The target is the sulfur carrier protein ThiS from Methanobrevibacter.

Target sequence: MSFTLIFENKKEDRELEGEITILDVLNELDVSIESTVVKNNGEIVEEETIIQDGDELQVIQIVYGG

Starting minibinder sequence: SEEEEEAEEFLDVEGMSEEQLEARVRRIARRFILRRKEEFSPREIIEILKYAVRKILRRAYPGDPEMVEKAYRKLSKIVEEINRELQ

Backbone model:
Amino acid sequence: MSFTLIFENKKEDRELEGEITILDVLNELDVSIESTVVKNNGEIVEEETIIQDGDELQVIQIVYGG
Amino acid sequence: SEEEEEAEEFLDVEGMSEEQLEARVRRIARRFILRRKEEFSPREIIEILKYAVRKILRRAYPGDPEMVEKAYRKLSKIVEEINRELQ
Repeated sequence: MSFTLIFENKKEDRELEGEITILDVLNELDVSIESTVVKNNGEIVEEETIIQDGDELQVIQIVYGG
Repeated sequence: SEEEEEAEEFLDVEGMSEEQLEARVRRIARRFILRRKEEFSPREIIEILKYAVRKILRRAYPGDPEMVEKAYRKLSKIVEEINRELQ
């Protein structure tokens, strides 16, 4: 099982192992959750959303963090 | 640095007046639109910024969903206005 991550104009496939939320991914990327918006398959969603097989996540930082 | 200041602008909003919050949202919205309008459609920009505004308001008015919703209605229109201006 896998999902696609779009972040910083890079697109990569990620392994989906077990139950993984968007919040888990944001923590791994070390981005500010408060200043980040995520689109899942083209729709803006909350961070607690569980990622499904074949999902496409786009991580959008509203402001640049240090 | 400018990047550290930008991150702080998004987070350091608790206790601000309505006027201070409006000014902060205008600043954030303008900067995002000018930087990212080539990457997103105008509709997408509005969707992204309105969601970001809600995140800001939840931080500014913790535990006060009625105040969050009231301010959101006003600031959403301001986001739409700025987006029309900068397209």

Every structure and binding outcome here is a computer prediction, not a measurement.

## Candidate 1: L11K/R36D

Binder Leu11, in helix 1, rests against target Glu34, and Arg36, in helix 2, hydrogen-bonds to the backbone of target Gln61. The binder bearing L11K/R36D is predicted to perform like the parent sequence, which stays in place. Lys11 only grazes the target and Asp36 has no stable contact. Binder Arg35 now bonds to the backbone of target Gln61 and Ile62, which may make up for the loss.

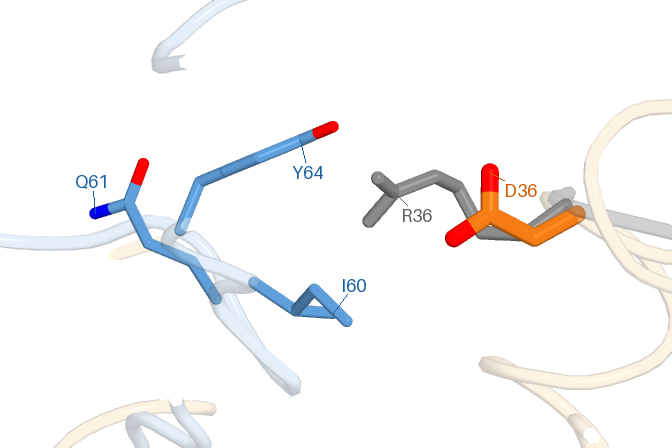
R36D near target Ile60, Gln61 and Tyr64, with the old side chain gray, the new one orange and target residues blue. Dashes in these pictures mark polar contacts in a single prediction; some don't hold up in repeat predictions, and the text doesn't count them.

## Candidate 2: R36Y/F40I

These swaps replace binder Arg36, bonded to target Gln61, and the loop residue Phe40, which lies on target Ile60. Introducing R36Y/F40I sharply lowers predicted affinity. Tyr36 leans on target Ile60, while Ile40 hardly reaches it. The backbone bond is gone, this time without binder Arg35 stepping in, and either loss could matter.

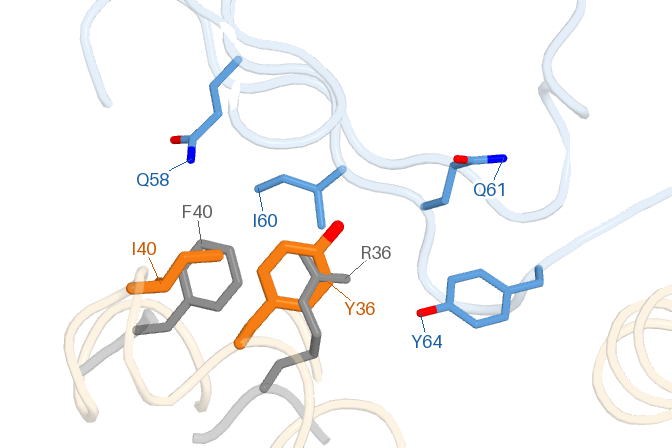
R36Y/F40I beside target Gln58, Ile60, Gln61 and Tyr64.

## Candidate 3: F10I/A52L

Binder Phe10, in helix 1, covers target Glu34, Ser35, Ile62 and Val63, and Ala52, in helix 3, touches the same Ile62. Predicted affinity for the F10I/A52L variant goes up, and it becomes the parent sequence. Ile10 keeps target Ser35 and Ile62, and Leu52 also meets Ile62. Binder Tyr51 gains a hydrogen bond to target Glu47, while binder Phe32 leaves target Ile60. Two medium aliphatic side chains may fit around target Ile62 better than a ring and a methyl group, though neither swap is tested alone.

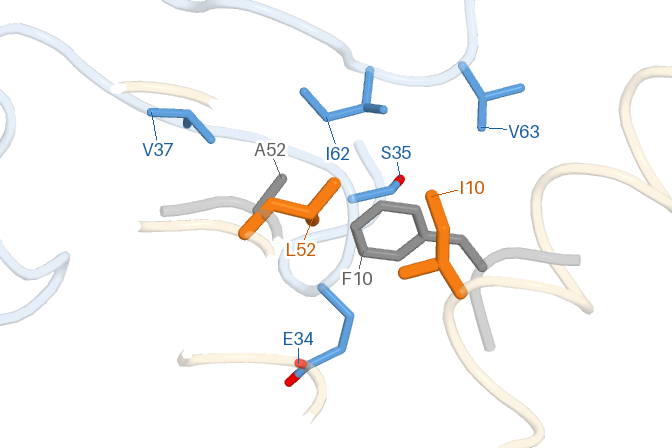
F10I/A52L with target Glu34, Ser35, Val37, Ile62 and Val63.

## Candidate 4: R58M/R59H

In binder helix 3, Arg58 and Arg59 form salt bridges with target Glu46 and Glu34, respectively. R58M/R59H greatly weakens predicted binding. Met58 finds no lasting partner, and His59 makes only a hydrogen bond to target Glu34. Binder Tyr51 also loses target Glu46, and binder Ile10 loses target Ile62. Removing two positive charges from opposite an acidic surface is the likely cost.

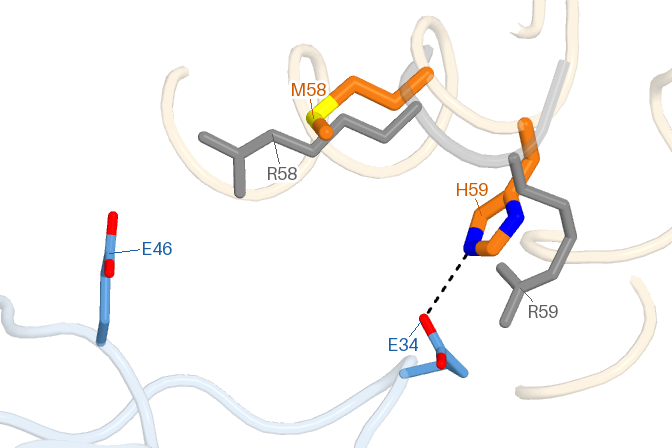
R58M/R59H opposite target Glu34 and Glu46.

## Candidate 5: E3D/Y51R

Binder Glu3, in helix 1, bonds to the backbone of target Gly65. Binder Tyr51 lies across target Val37, Ile44 and Glu46 and hydrogen-bonds to target Glu46 and Glu47. E3D/Y51R is worth a look because it hardly moves predicted binding; the parent sequence stays. Asp3 only brushes the target, but Arg51 still covers target Val37 and Ile44 and forms salt bridges with both glutamates. Its long side chain plausibly stands in for the ring.

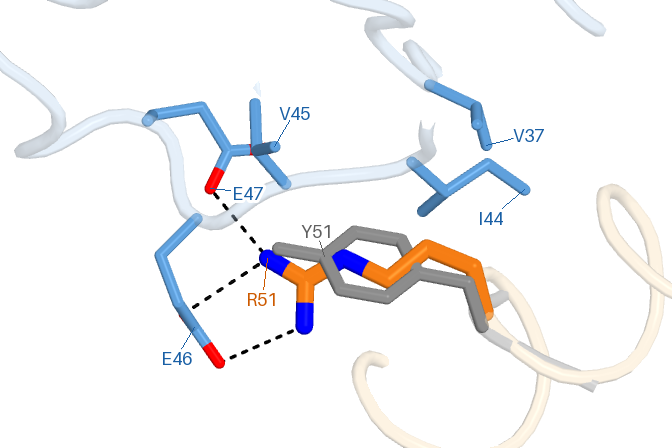
Y51R against target Val37, Ile44, Glu46 and Glu47.

## Candidate 6: E47D/K55E

In helix 3, the binder's own Glu47 skims target Ile44. Binder Lys55 bonds to the backbone of target Ile33 and Thr36, touches target Glu34 and pairs with target Glu47. The binder bearing E47D/K55E falls far below the parent sequence in predicted binding. Asp47 remains peripheral, Glu55 keeps none of the lysine's contacts, and binder Tyr51 loses target Glu46. The charge reversal probably dominates, since a carboxylate cannot donate those hydrogen bonds and repels nearby acids.

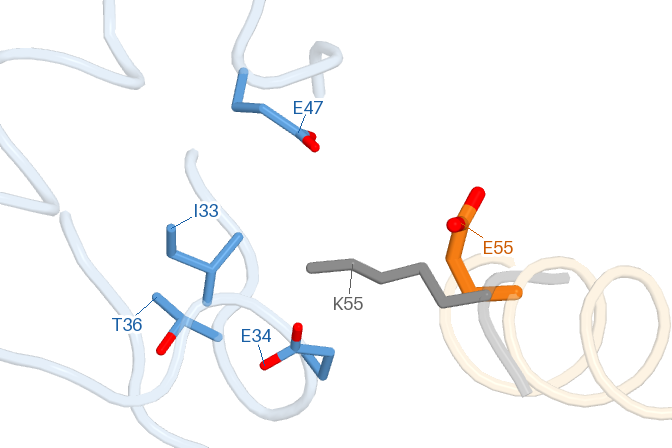
K55E near target Ile33, Glu34, Thr36 and Glu47.

## Candidate 7: E3S/I48R

Binder Glu3 contacts target Gly65, and Ile48, in helix 3, sits on target Val37 and Ile60. Introducing E3S/I48R lowers expected affinity by a wide margin. The binder docks differently, with Ser3 hydrogen-bonded to target Lys39 and Arg48 paired with target Glu43. The hydrophobic patch on the target's strands probably cannot accommodate a buried charge.

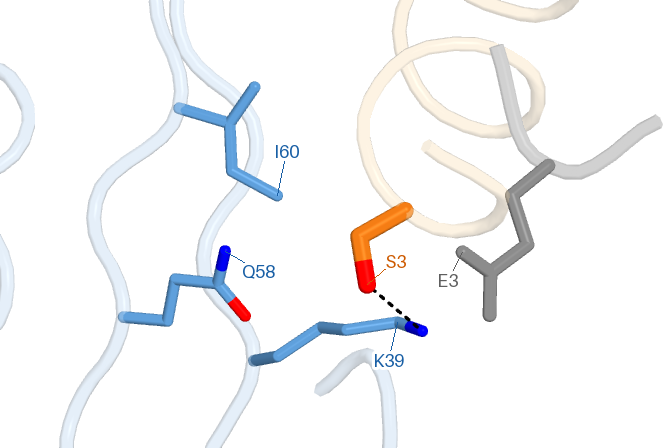
E3S near target Lys39, Gln58 and Ile60, with the old binder laid onto the new pose.

## Candidate 8: F32Y/E44R

Binder Phe32, in helix 2, touches target Ile62, and Glu44, in helix 3, forms a salt bridge with target Lys39. Predicted affinity for the F32Y/E44R variant drops steeply. In a different binding arrangement, Tyr32 has no stable contact and Arg44 pairs with target Glu43. Repulsion from target Lys39, a hydroxyl in a nonpolar site, or both may be responsible.

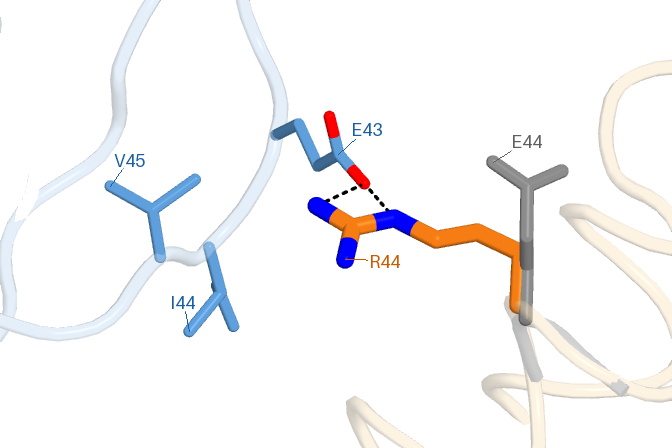
E44R near target Glu43, Ile44 and Val45, with the old binder superimposed on the new pose.

## Candidate 9: Y51S/L52F

Binder Tyr51 spans target Val37, Ile44, Glu46 and Glu47, and its neighbor Leu52 meets target Ile62. Y51S/L52F weakens modelled binding. Ser51 keeps the two hydrophobic partners but reaches neither glutamate. Phe52 holds target Ile62, while binder Ile10 trades that residue for target Val63. Serine may be too short, or the new ring may crowd the site.

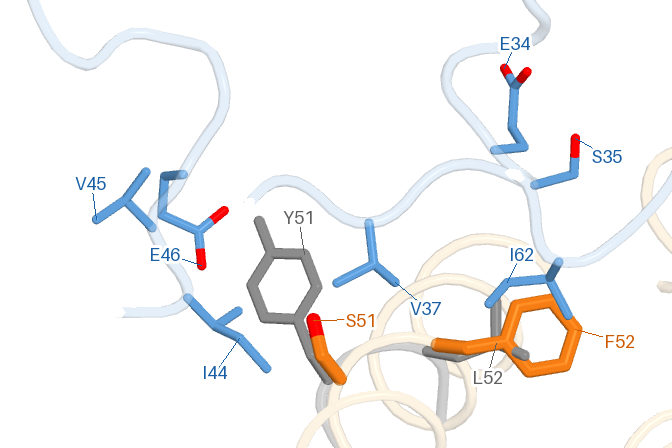
Y51S/L52F with target Val37, Ile44, Glu46 and Ile62.

## Candidate 10: E47D/R59P

Binder Glu47 grazes target Ile44, and binder Arg59 lies along target Glu34 in a salt bridge. E47D/R59P is notable for severely impairing predicted binding. Asp47 still grazes the target, Pro59 makes no lasting contact, and binder Tyr51 loses its bonds to target Glu46 and Glu47. Proline removes the charge and likely distorts helix 3 too.

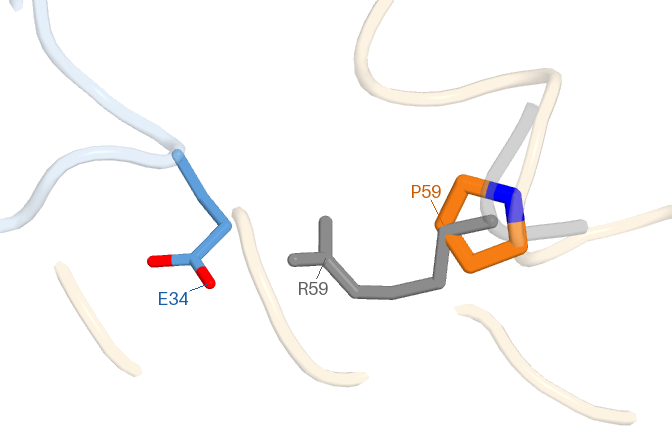
R59P beside target Glu34.

## Candidate 11: E47I/R59N

The same binder positions change: Glu47, at the edge of target Ile44, and Arg59, paired with target Glu34. The binder bearing E47I/R59N is predicted to fall well short of the parent sequence. Its placement is too uncertain for contacts to explain the result. Still, all three candidates lacking Arg59 fare poorly, suggesting that its charge and reach matter.

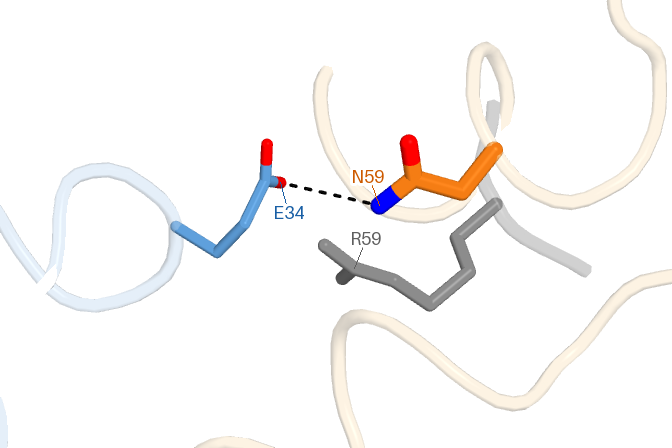
R59N with target Glu34.

## Candidate 12: I10A/E44R

Binder Ile10 sits against target Ser35 and Ile62, and binder Glu44 pairs with target Lys39. Introducing I10A/E44R strongly reduces computed affinity. No reliable docking emerges, so any explanation rests on chemistry alone: alanine may leave a gap, and arginine would face a like charge.

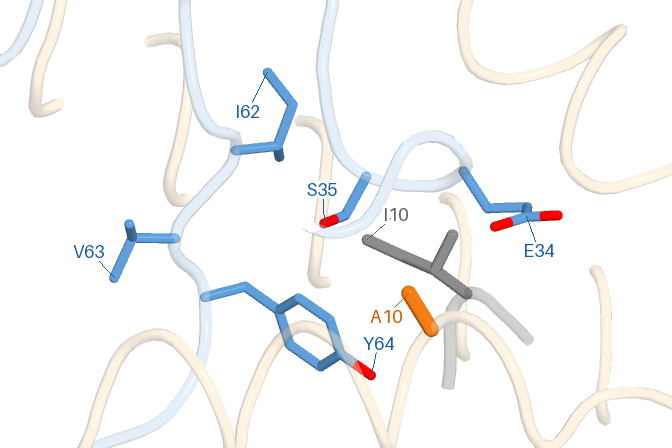
I10A near target Glu34, Ser35, Ile62 and Val63.

## Candidate 13: A7F/I10R

In binder helix 1, Ala7 scarcely reaches target Val63, and Ile10 touches target Ser35 and Ile62. Predicted affinity for the A7F/I10R variant goes down. Phe7 settles on target Val63, but Arg10 has no stable partner. The binder shifts, gaining packing on target Ser35, Ile60 and Tyr64, while its Glu6 leaves target Val63 and its Tyr51 leaves target Glu46. Arginine seems poorly suited to the packing role of position 10.

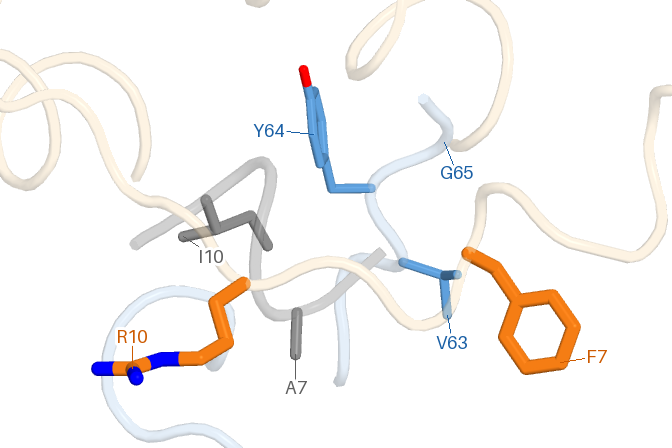
A7F/I10R near target Val63, Tyr64 and Gly65, with the old binder laid onto the new pose.

## Candidate 14: E6M/Y51F

Binder Glu6, in helix 1, leans on target Val63, and binder Tyr51 combines ring packing with hydrogen bonds to target Glu46 and Glu47. E6M/Y51F has essentially no effect on predicted binding and is not carried forward. Met6 keeps target Val63, now joined by binder Ala7. Phe51 covers target Val37, Ile44, Val45 and Glu46 without hydrogen bonds, suggesting that coverage matters more here than the hydroxyl.

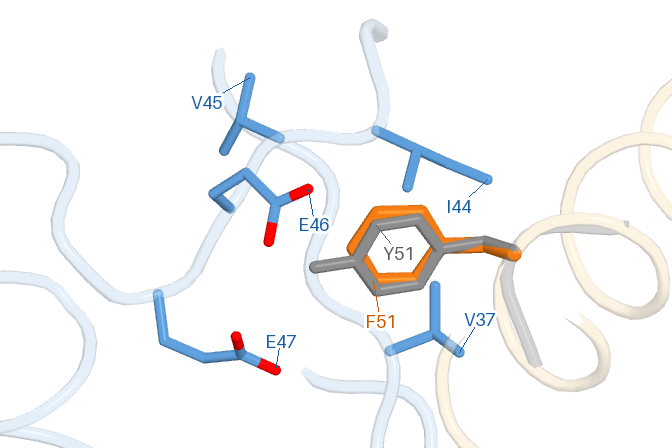
Y51F against target Val37, Ile44, Val45, Glu46 and Glu47.

## Candidate 15: F32V/K55L

Binder Phe32 rests on target Ile62, and binder Lys55 engages target Glu47 and the backbone of target Ile33 and Thr36. F32V/K55L deserves a look because it heavily impairs modelled binding. The binder cannot be placed reliably, so its new contacts are unknown. Leucine cannot reproduce lysine's polar bonds, and valine may be too short to replace the ring.

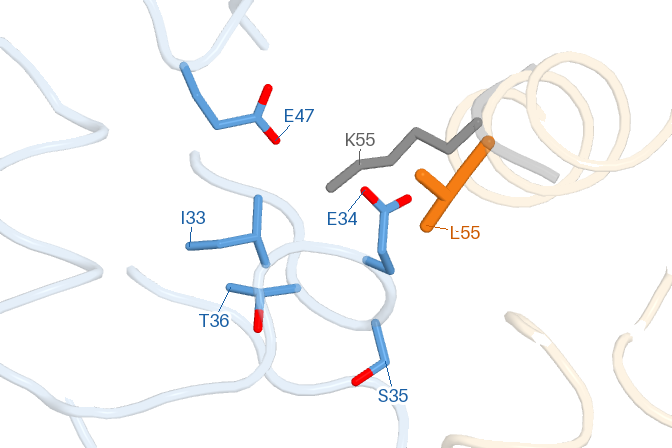
K55L near target Ile33, Glu34, Thr36 and Glu47, with the variant laid onto the earlier design's pose.

## Candidate 16: I10T/F32M

Binder Ile10 and Phe32 both touch target Ile62, and Ile10 also meets target Ser35. The binder bearing I10T/F32M is predicted to underperform the parent sequence badly. Met32 keeps its contact, but Thr10 only brushes target Tyr64. New contacts elsewhere, including binder Arg31 on target Tyr64, accompany lost packing on target Val63 and Glu46. A smaller, more polar residue at position 10 is the likelier cause.

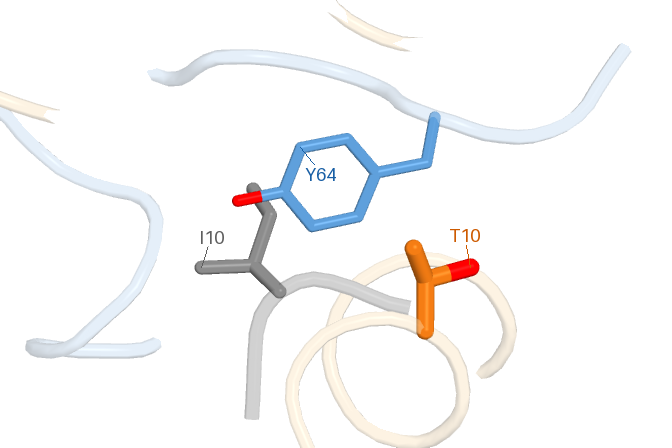
I10T near target Tyr64, with the old binder superimposed on the new pose.

## Candidate 17: A7M/L11K

Binder Ala7 is at the fringe of target Val63, and binder Leu11 rests on target Glu34. Introducing A7M/L11K raises predicted affinity, and this becomes the parent sequence. Met7 reaches both target Ser32 and Val63, while Lys11 stays against target Glu34. Methionine probably fills unused space, and lysine may suit the acidic neighbor. L11K brought no gain alongside R36D, which points toward Met7 without isolating it.

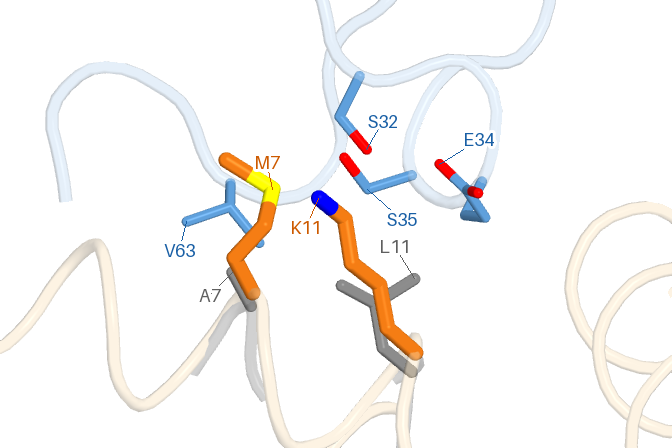
A7M/L11K with target Ser32, Glu34, Ser35 and Val63.

## Candidate 18: I10S/E39Y

Binder Ile10 now contacts target Glu34, Ser35 and Ile62, and Glu39, in helix 2, skims target Asn9. Predicted affinity for the I10S/E39Y variant falls sharply. Tyr39 stays peripheral and Ser10 has no lasting contact. The binder shifts, and helix 1 loses packing on target Ser32 and Val63. As with the other small replacements, the missing bulk of Ile10 is the likely problem.

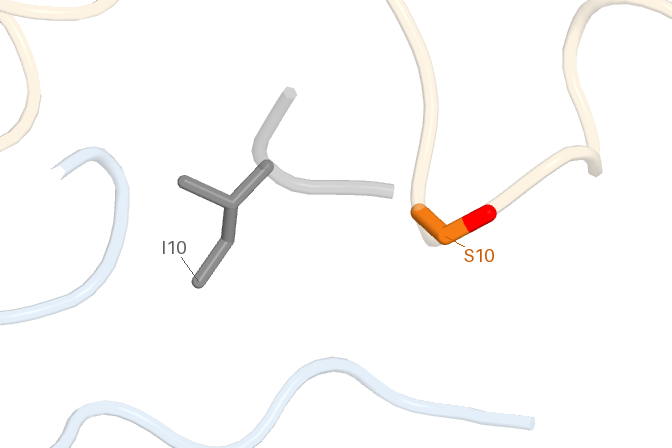
I10S with the old binder laid onto the new pose and no target residue close enough to draw.

## The resulting design

The best design is candidate 17, which carries A7M/F10I/L11K/A52L and is predicted to bind better than the starting minibinder.

Final sequence: SEEEEEMEEIKDVEGMSEEQLEARVRRIARRFILRRKEEFSPREIIEILKYLVRKILRRAYPGDPEMVEKAYRKLSKIVEEINRELQ

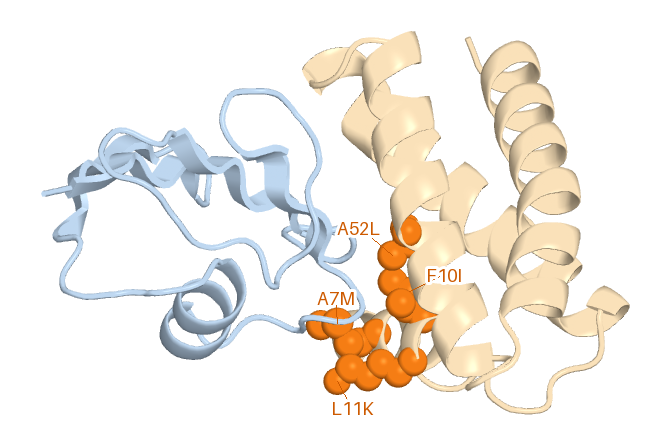
The final complex, with the target pale blue, the binder pale orange and the side chains changed from the start as orange spheres.

Because the swaps come in pairs, preferences at single positions are inferences. The predictions favor a hydrophobic center: binder Ile10, Phe32 and Leu52 around target Ile62, binder Phe40 and Ile48 on target Ile60, and binder Met7 reaching target Ser32 and Val63. Binder position 51 appears to need a large side chain over target Val37 and Ile44, with tyrosine, phenylalanine and arginine all tolerated.

Around that center, they favor complementary charges: binder Lys55, Arg58 and Arg59 facing target Glu47, Glu46 and Glu34, and binder Glu44 facing target Lys39. A binder arginine at position 36 or 35 bonding to the backbone of target Gln61 also seems useful. The predictions argue against small or charged residues at binder position 10, arginine at 48, reversed charges at 44 or 55, and stripping the basic residues from helix 3.